The starting design is an 85-residue minibinder that lays its fourth helix across a largely hydrophobic, helical patch on an SCP2 domain-containing protein from Catenulispora. All structures here, and all verdicts on whether a change helps or harms binding, come from computation rather than measurement.

Target sequence: MSETAGNTGLPMELAGADPNALAGMVGQLSDAELRAVLADPALRDQVLDEIFRRMGDHFRADKAKGQTVAVHFVITGGPDGAKNAYQAFIKDGVCTTSKELTEHPRATITADGVPFLRLVTGGAGGVELFLKGKLKVGGDMMFAASVAGWFAIPGGK

Starting binder sequence: SREERLERIKELLRRIAELQPKAFQKQYPGLSPEEAQAELAKRPGYIPKAKLERMAEEIKDENILEDFEEFLREAVEFLESEIAQ

A model of the two together, with the target as the first chain:
């Protein structure tokens, strides 16, 4: 049996945390500390998988206006240049996330792990990150401007 | 109306094009305005104003245009704040 199943660690603690705990944990860490967490391939995968697993829980169906659409997220800056890719698929008012990129995306949002964590936990705004070159948008830029409004930011209160 | 929104978007894009090099100069004060613009144009993901205008004119969904207009308003506010610091 894996010790990670029975031991505490950042990814396992996140799995049990209430919606605000992730934002609080990320907010207590410096950029250097976040980079260190994301430098471990197993921790990186677990943290990112958990964020995208929760993404559907924060989806605001009324903001998406009945869209049927895919968005791809590419998280860069992994060990040896590794990237993690996720699909958010919106259909019938539901957002489902997957590591399998089965749908053609209307937009692809690319960011390094640290800016991405700041974005999804409310530590940095999407407009700021885009203007600073820390978010890149491929495909339909106009559509991508709407995507940030489709998700409630945990811990922002 | 759609026409009025597109004109507002074009004006916001003009304003951003004016502000963004100035905000960049605050971060890198040794650059001339021309050097600041040249460095901005080299950034990955840079999109020229004229291309953004054409993309907006092709969008049929008014809700997307409304959200883009709001994004641009936030961008102007952010850039003005950066310059004021």
């Amino acid at each position: 049996m894996s010790e990670t199943a029975g031991n505490t660690g950042l990814p396992m603690e996140l799995a049990g945390a209430d919606p605000n705990a992730l934002a609080g944990m990320v907010g207590q860490l410096s950029d250097a500390e976040l980079r260190a967490v994301l430098a471990d391939p197993a921790l990186r995968d677990q943290v990112l998988d958990e964020i995208f697993r929760r993404m559907g829980d924060h989806f605001r169906a009324d903001k998406a206006k009945g869209q049927t659409v895919a968005v791809h997220f590419v998280i860069t800056g992994g060990p040896d240049g590794a990237k993690n890719a996720y699909q958010a698929f919106i259909k019938d008012g539901v957002c489902t996330t997957s590591k399998e990129l089965t749908e053609h995306p209307r937009a692809t949002i690319t960011a390094d792990g640290v800016p991405f964590l700041r974005l999804v936990t409310g530590g940095a705004g999407g407009v700021e990150l885009f203007l600073k070159g820390k978010l890149k948008v491929g495909g339909d830029m106009m559509f991508a401007a709407s995507v940030a409004g489709w998700f409630a930011i945990p811990g922002g209160k | 109306s759609r026409e009025e929104r597109l004109e507002r978007i074009k004006e916001l894009l003009r304003r951003i094009a004016e502000l963004q090099p100035k905000a960049f100069q605050k971060q890198y004060p040794g650059l001339s305005p021309e050097e600041a613009q040249a460095e901005l144009a080299k950034r990955p993901g840079y999109i020229p104003k004229a291309k953004l205008e054409r993309m907006a004119e092709e969008i049929k969904d008014e809700n997307i245009l409304e959200d883009f207009e709001e994004f641009l308003r936030e961008a102007v506010e952010f850039l003005e704040s950066e310059i004021a610091q």

Along helix 4, the binder's Ile64, Phe68, Phe71, Phe78 and Leu79 cover a surface that includes target Val127, Phe130, Leu131, Met141, Met142 and Phe143. Binder Asp61 and Asp67 hydrogen-bond to target Gln67 and Ser146, respectively, while the binder loop carrying Arg43, Pro44 and Ile47 meets target Leu131, Lys136 and Met141.

The first variant, Gln20→Glu, alters a helix 1 residue that only grazes target Leu131. Predicted binding is weaker, and the starting design remains the current lead. No reliable pose emerges, so a penalty for placing charge near the leucine is only a conjecture.

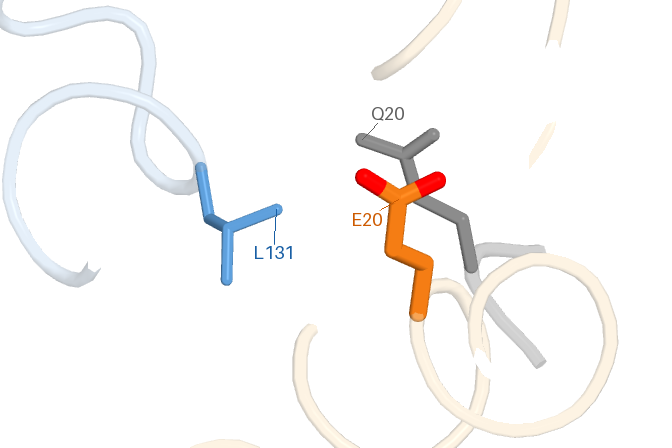
Gln20→Glu beside target Leu131, with the old side chain in gray, the new one in orange and the target in blue. Each close-up shows one of several predicted models, with close polar atoms joined by dashes; the text goes by what most predictions agree on, which may be fewer bonds.

Gly45→Gln adds a side chain at a loop position with no lasting target contact. Predicted binding becomes far stronger, and this variant is now the current lead. The glutamine hydrogen-bonds to the backbone of target Leu135 and Val137 and rests against Lys136, although binder Phe71 loses contact with target Met141. Its amide probably anchors the loop by pairing with exposed backbone groups.

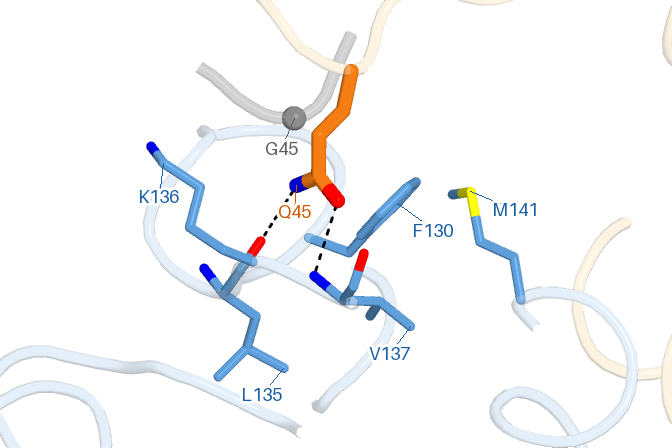
Gly45→Gln with target Phe130, Leu135, Lys136, Val137 and Met141.

Gln45→Tyr exchanges that backbone-binding amide for an aromatic ring. The result is far weaker predicted binding. Tyrosine still lies against target Lys136, but the hydrogen bonds disappear, as does the contact of binder Ile64 with target Phe143. Bulk alone apparently cannot substitute for a flexible polar group here.

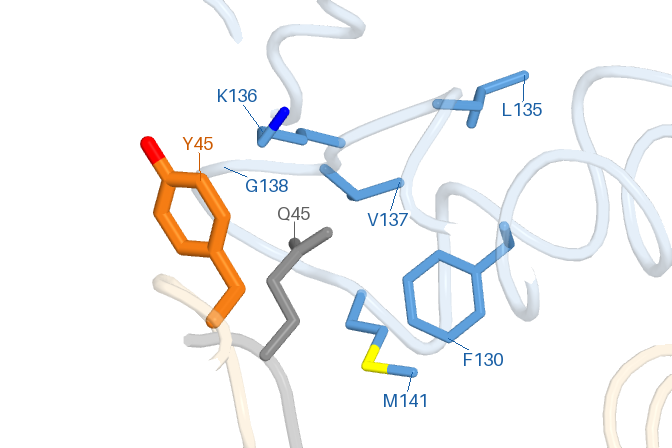
Gln45→Tyr among target residues including Leu135, Lys136, Val137 and Gly138.

Lys51→Glu reverses a charge on helix 3, where the lysine has no steady partner on the target. Predicted binding is about the same, and the replacement is not kept. Glutamate finds no partner either, which likely explains the indifference.

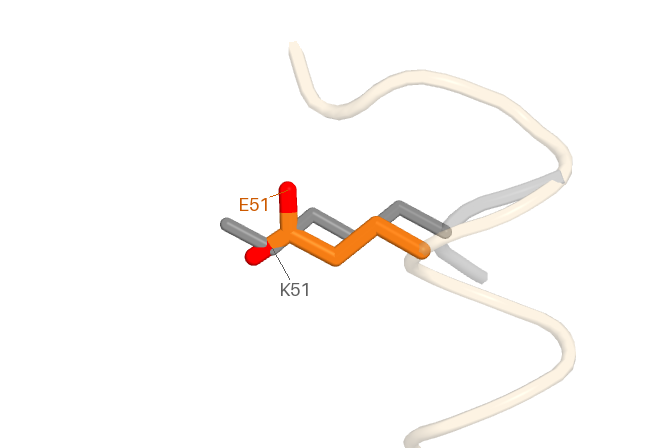
Lys51→Glu, with no target residue near enough to draw.

In Leu52→Met/Asn63→Glu, the original leucine brushes target Met142 and the asparagine brushes target Ser146. Together the replacements weaken predicted binding. Methionine keeps only the same marginal contact, and glutamate makes no persistent one. These small differences neither explain the loss nor show which replacement causes it.

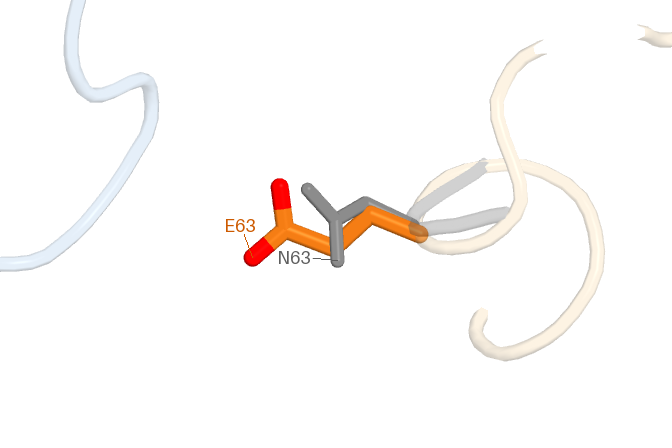
The Asn63→Glu replacement of this pair, with no target residue within drawing range.

Ala50→Glu changes another helix 3 residue without a regular target contact. Predicted binding holds about level, so alanine stays. The glutamate also fails to engage the target and presumably faces solvent.

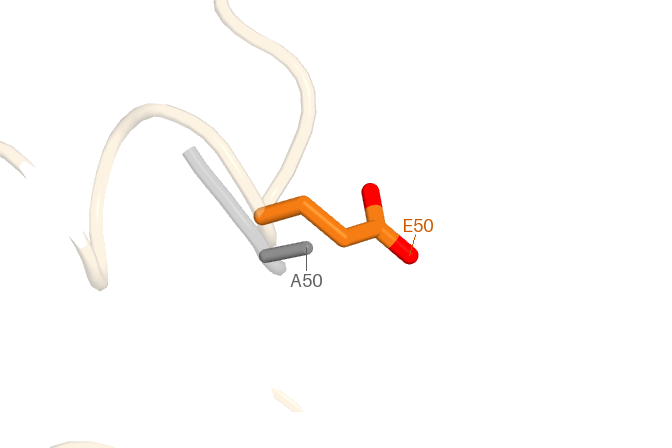
Ala50→Glu, with no target residue close enough to appear.

Met55→Ala/Asn63→Glu shortens a helix 3 side chain that rests on target Met142 and again replaces the asparagine near target Ser146. Predicted binding is stronger, and both replacements join Gln45 in the current lead. Ala55 scarcely reaches target Met142, while binder Glu63 forms a salt bridge with target Lys63.

Contacts shift in the loop too: binder Pro44 settles on target Lys136, and binder Gln45 on target Leu131 and Gly133. Hydrogen bonds from binder Arg43 and Gln45 to the target backbone, at Leu131 and Val137 respectively, are lost. The smaller residue may let the binder reseat itself, but neither replacement can be credited alone, particularly as Glu63 also appeared in a losing pair.

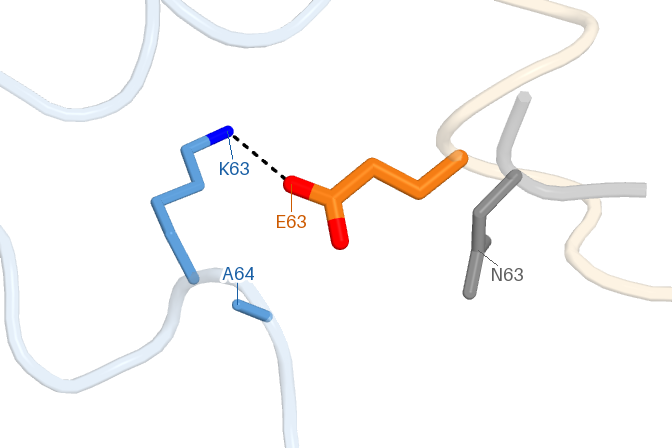
Binder Asn63→Glu with target Lys63 and Ala64.

Glu74→Arg/Leu79→Ile alters helix 4 residues that lie against target Val127 and Leu131, respectively. There is little change in predicted binding, and the pair is set aside. Arginine keeps the valine contact, isoleucine only skims the leucine, and binder Glu63 gains a hydrogen bond to the backbone of target Ala64. Position 74 may rely on its side-chain carbons more than its charge, though opposing effects could also cancel.

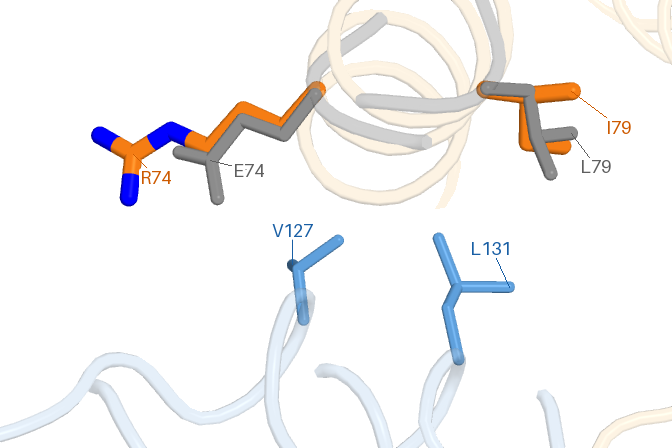
Glu74→Arg/Leu79→Ile with target Val127 and Leu131.

Lys51→Glu is tried again in the current lead, where the lysine still lacks a stable target contact. Predicted binding is essentially unchanged, and lysine is retained. Glutamate again makes no steady contact, consistent with a position outside the interface.

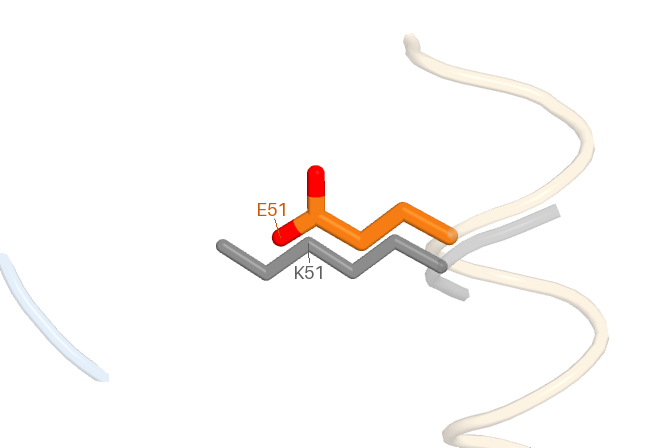
Lys51→Glu in this background, with no target residue near enough to show.

Ile47→Lys/Leu79→Ala replaces a loop isoleucine that now touches target Phe130 and Leu131, along with a leucine that also touches Leu131. Predicted binding is much weaker, and the binder cannot be placed with confidence. Introducing charge while removing hydrophobic bulk plausibly spoils the packing around target Leu131, but the two effects cannot be separated.

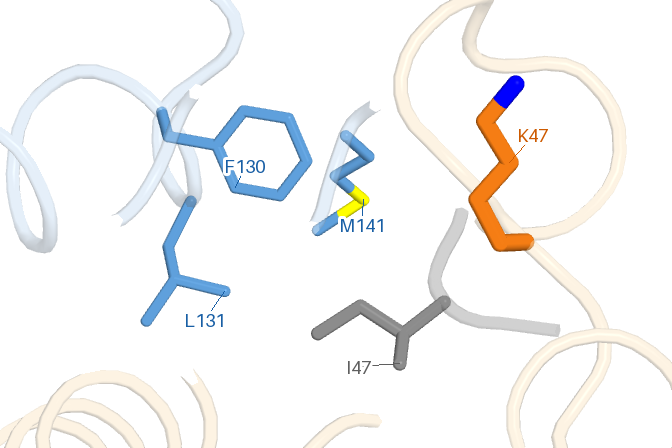
Ile47→Lys with target Phe130, Leu131 and Met141.

Glu63→Asp shortens the binder side chain that pairs with target Lys63. This leaves predicted binding about where it was, and glutamate stays. Aspartate gives up the salt bridge and only brushes target Lys65 and Ser146, suggesting that the bridge itself contributes little, as is common for ion pairs exposed to water.

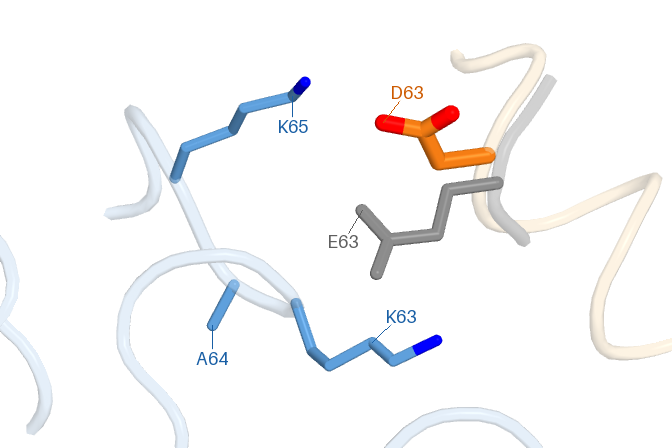
Binder Glu63→Asp with target Lys63, Ala64 and Lys65.

Ile64→Asp/Phe78→Arg changes both ends of the helix 4 contact face. The isoleucine sits on target Met142 and Phe143, and the phenylalanine on target Glu128, Leu131 and Lys132. Far weaker predicted binding follows, with no dependable pose. Charged groups are probably poor substitutes at these packing sites, although either replacement could account for most of the loss.

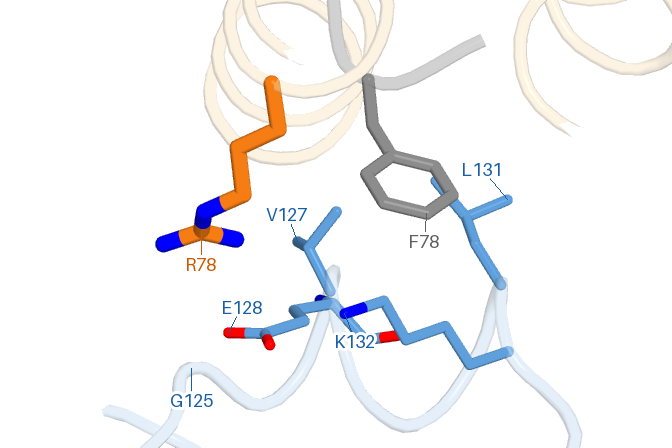
Phe78→Arg with target residues including Val127, Glu128, Leu131 and Lys132.

In Phe68→Met/Glu74→Ile, the outgoing residues contact target Met142 and Val127, respectively. The variant is predicted to bind more weakly. Both new side chains keep those partners, but binder Ala56 loses target Met142 and binder Phe71 loses target Met141. The Phe68 ring may support neighbouring packing, though its role is not isolated.

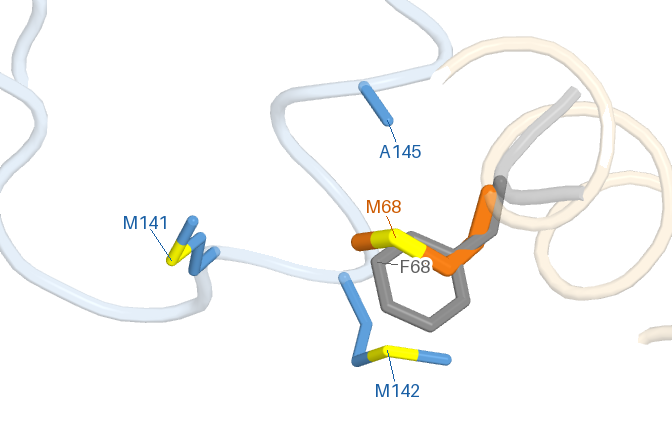
Phe68→Met with target Met141, Met142 and Ala145.

Phe71→Gln puts an amide in place of the ring nestled among target Val127, Phe130, Met141 and Ala145. Predicted binding weakens sharply, and the model yields no trustworthy arrangement of the complex. This nonpolar site likely needs a large hydrophobic occupant and offers little compensation for stripping water from an amide.

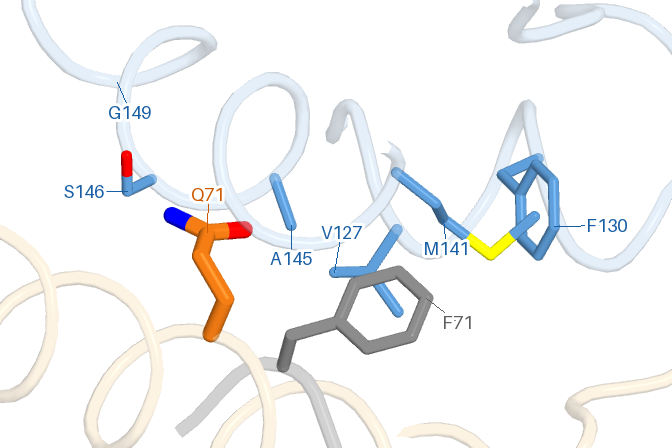
Phe71→Gln among target residues including Val127, Phe130, Met141 and Ala145.

Ile64→Gln changes only the residue that covers target Met142 and Phe143. Binding is predicted to be far weaker. Glutamine makes merely glancing contact with those residues and with target Arg106 and Asp140, while binder Ile47 loses target Phe130. Even an uncharged polar side chain seems unable to replace the isoleucine's hydrophobic packing.

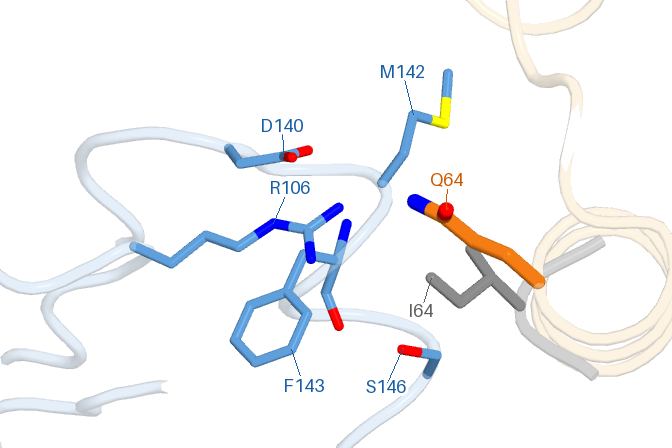
Ile64→Gln with target Arg106, Asp140, Met142, Phe143 and Ser146.

Gln45→Gly restores the original loop residue, removing the side chain that lies against target Leu131 and Gly133. Predicted binding is much weaker. Glycine has no steady contact, and binder Ile47 and Ala56 lose target Phe130 and Met142, respectively. Binder Arg43 regains its hydrogen bond to the backbone of target Leu131 and binder Ala55 meets target Met142, evidently without compensating. Glutamine thus appears to help seat the binder even after its own contacts have shifted.

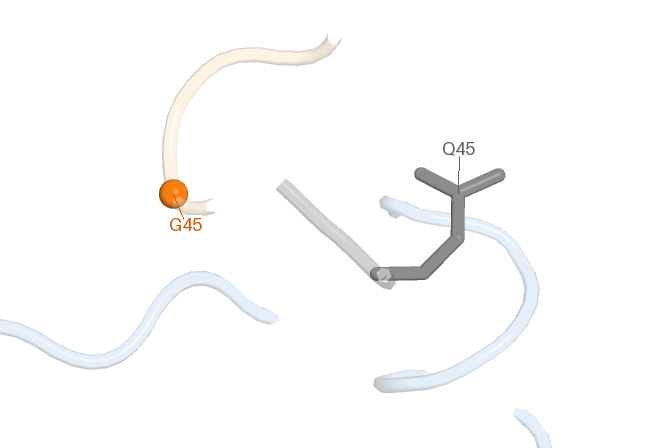
Gln45→Gly, with the old binder laid onto the new pose and no target residue close enough to draw.

The best design overall is Gly45→Gln/Met55→Ala/Asn63→Glu, which has a confidently modelled interface and far stronger predicted binding than the start.

Final binder sequence: SREERLERIKELLRRIAELQPKAFQKQYPGLSPEEAQAELAKRPQYIPKAKLERAAEEIKDEEILEDFEEFLREAVEFLESEIAQ

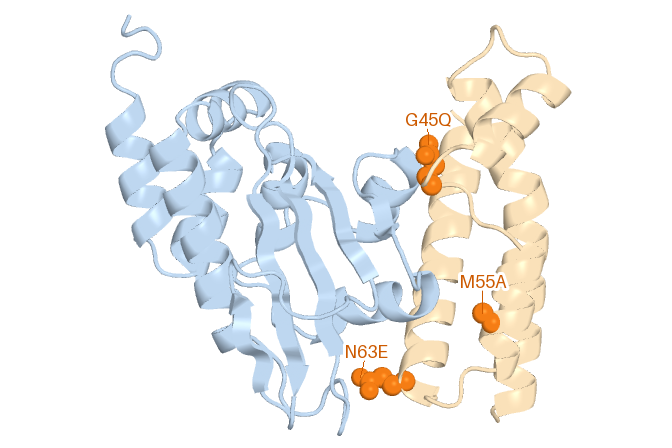
The final complex, with the target in pale blue, the binder in pale orange and the side chains that differ from the start as orange spheres.

Against this target, the predictions favor a hydrophobic helical face supported by a loop bearing glutamine at binder position 45, where glycine and tyrosine both do far worse. Single replacements point most clearly to binder Ile64, a nonpolar side chain over target Met142 and Phe143, and binder Phe71, a large ring among target Val127, Phe130, Met141 and Ala145. Paired replacements suggest, less firmly, keeping binder Ile47, Phe68, Phe78 and Leu79.

A small residue at binder position 55 is favored together with an acidic one at 63, although the salt bridge seems dispensable. Binder Asp61 and Asp67 supply hydrogen bonds whose importance is untested, and adding negative charge at positions 50 or 51 offers no predicted gain. The main things to avoid are polar or charged replacements at the hydrophobic contacts and loss of the loop glutamine.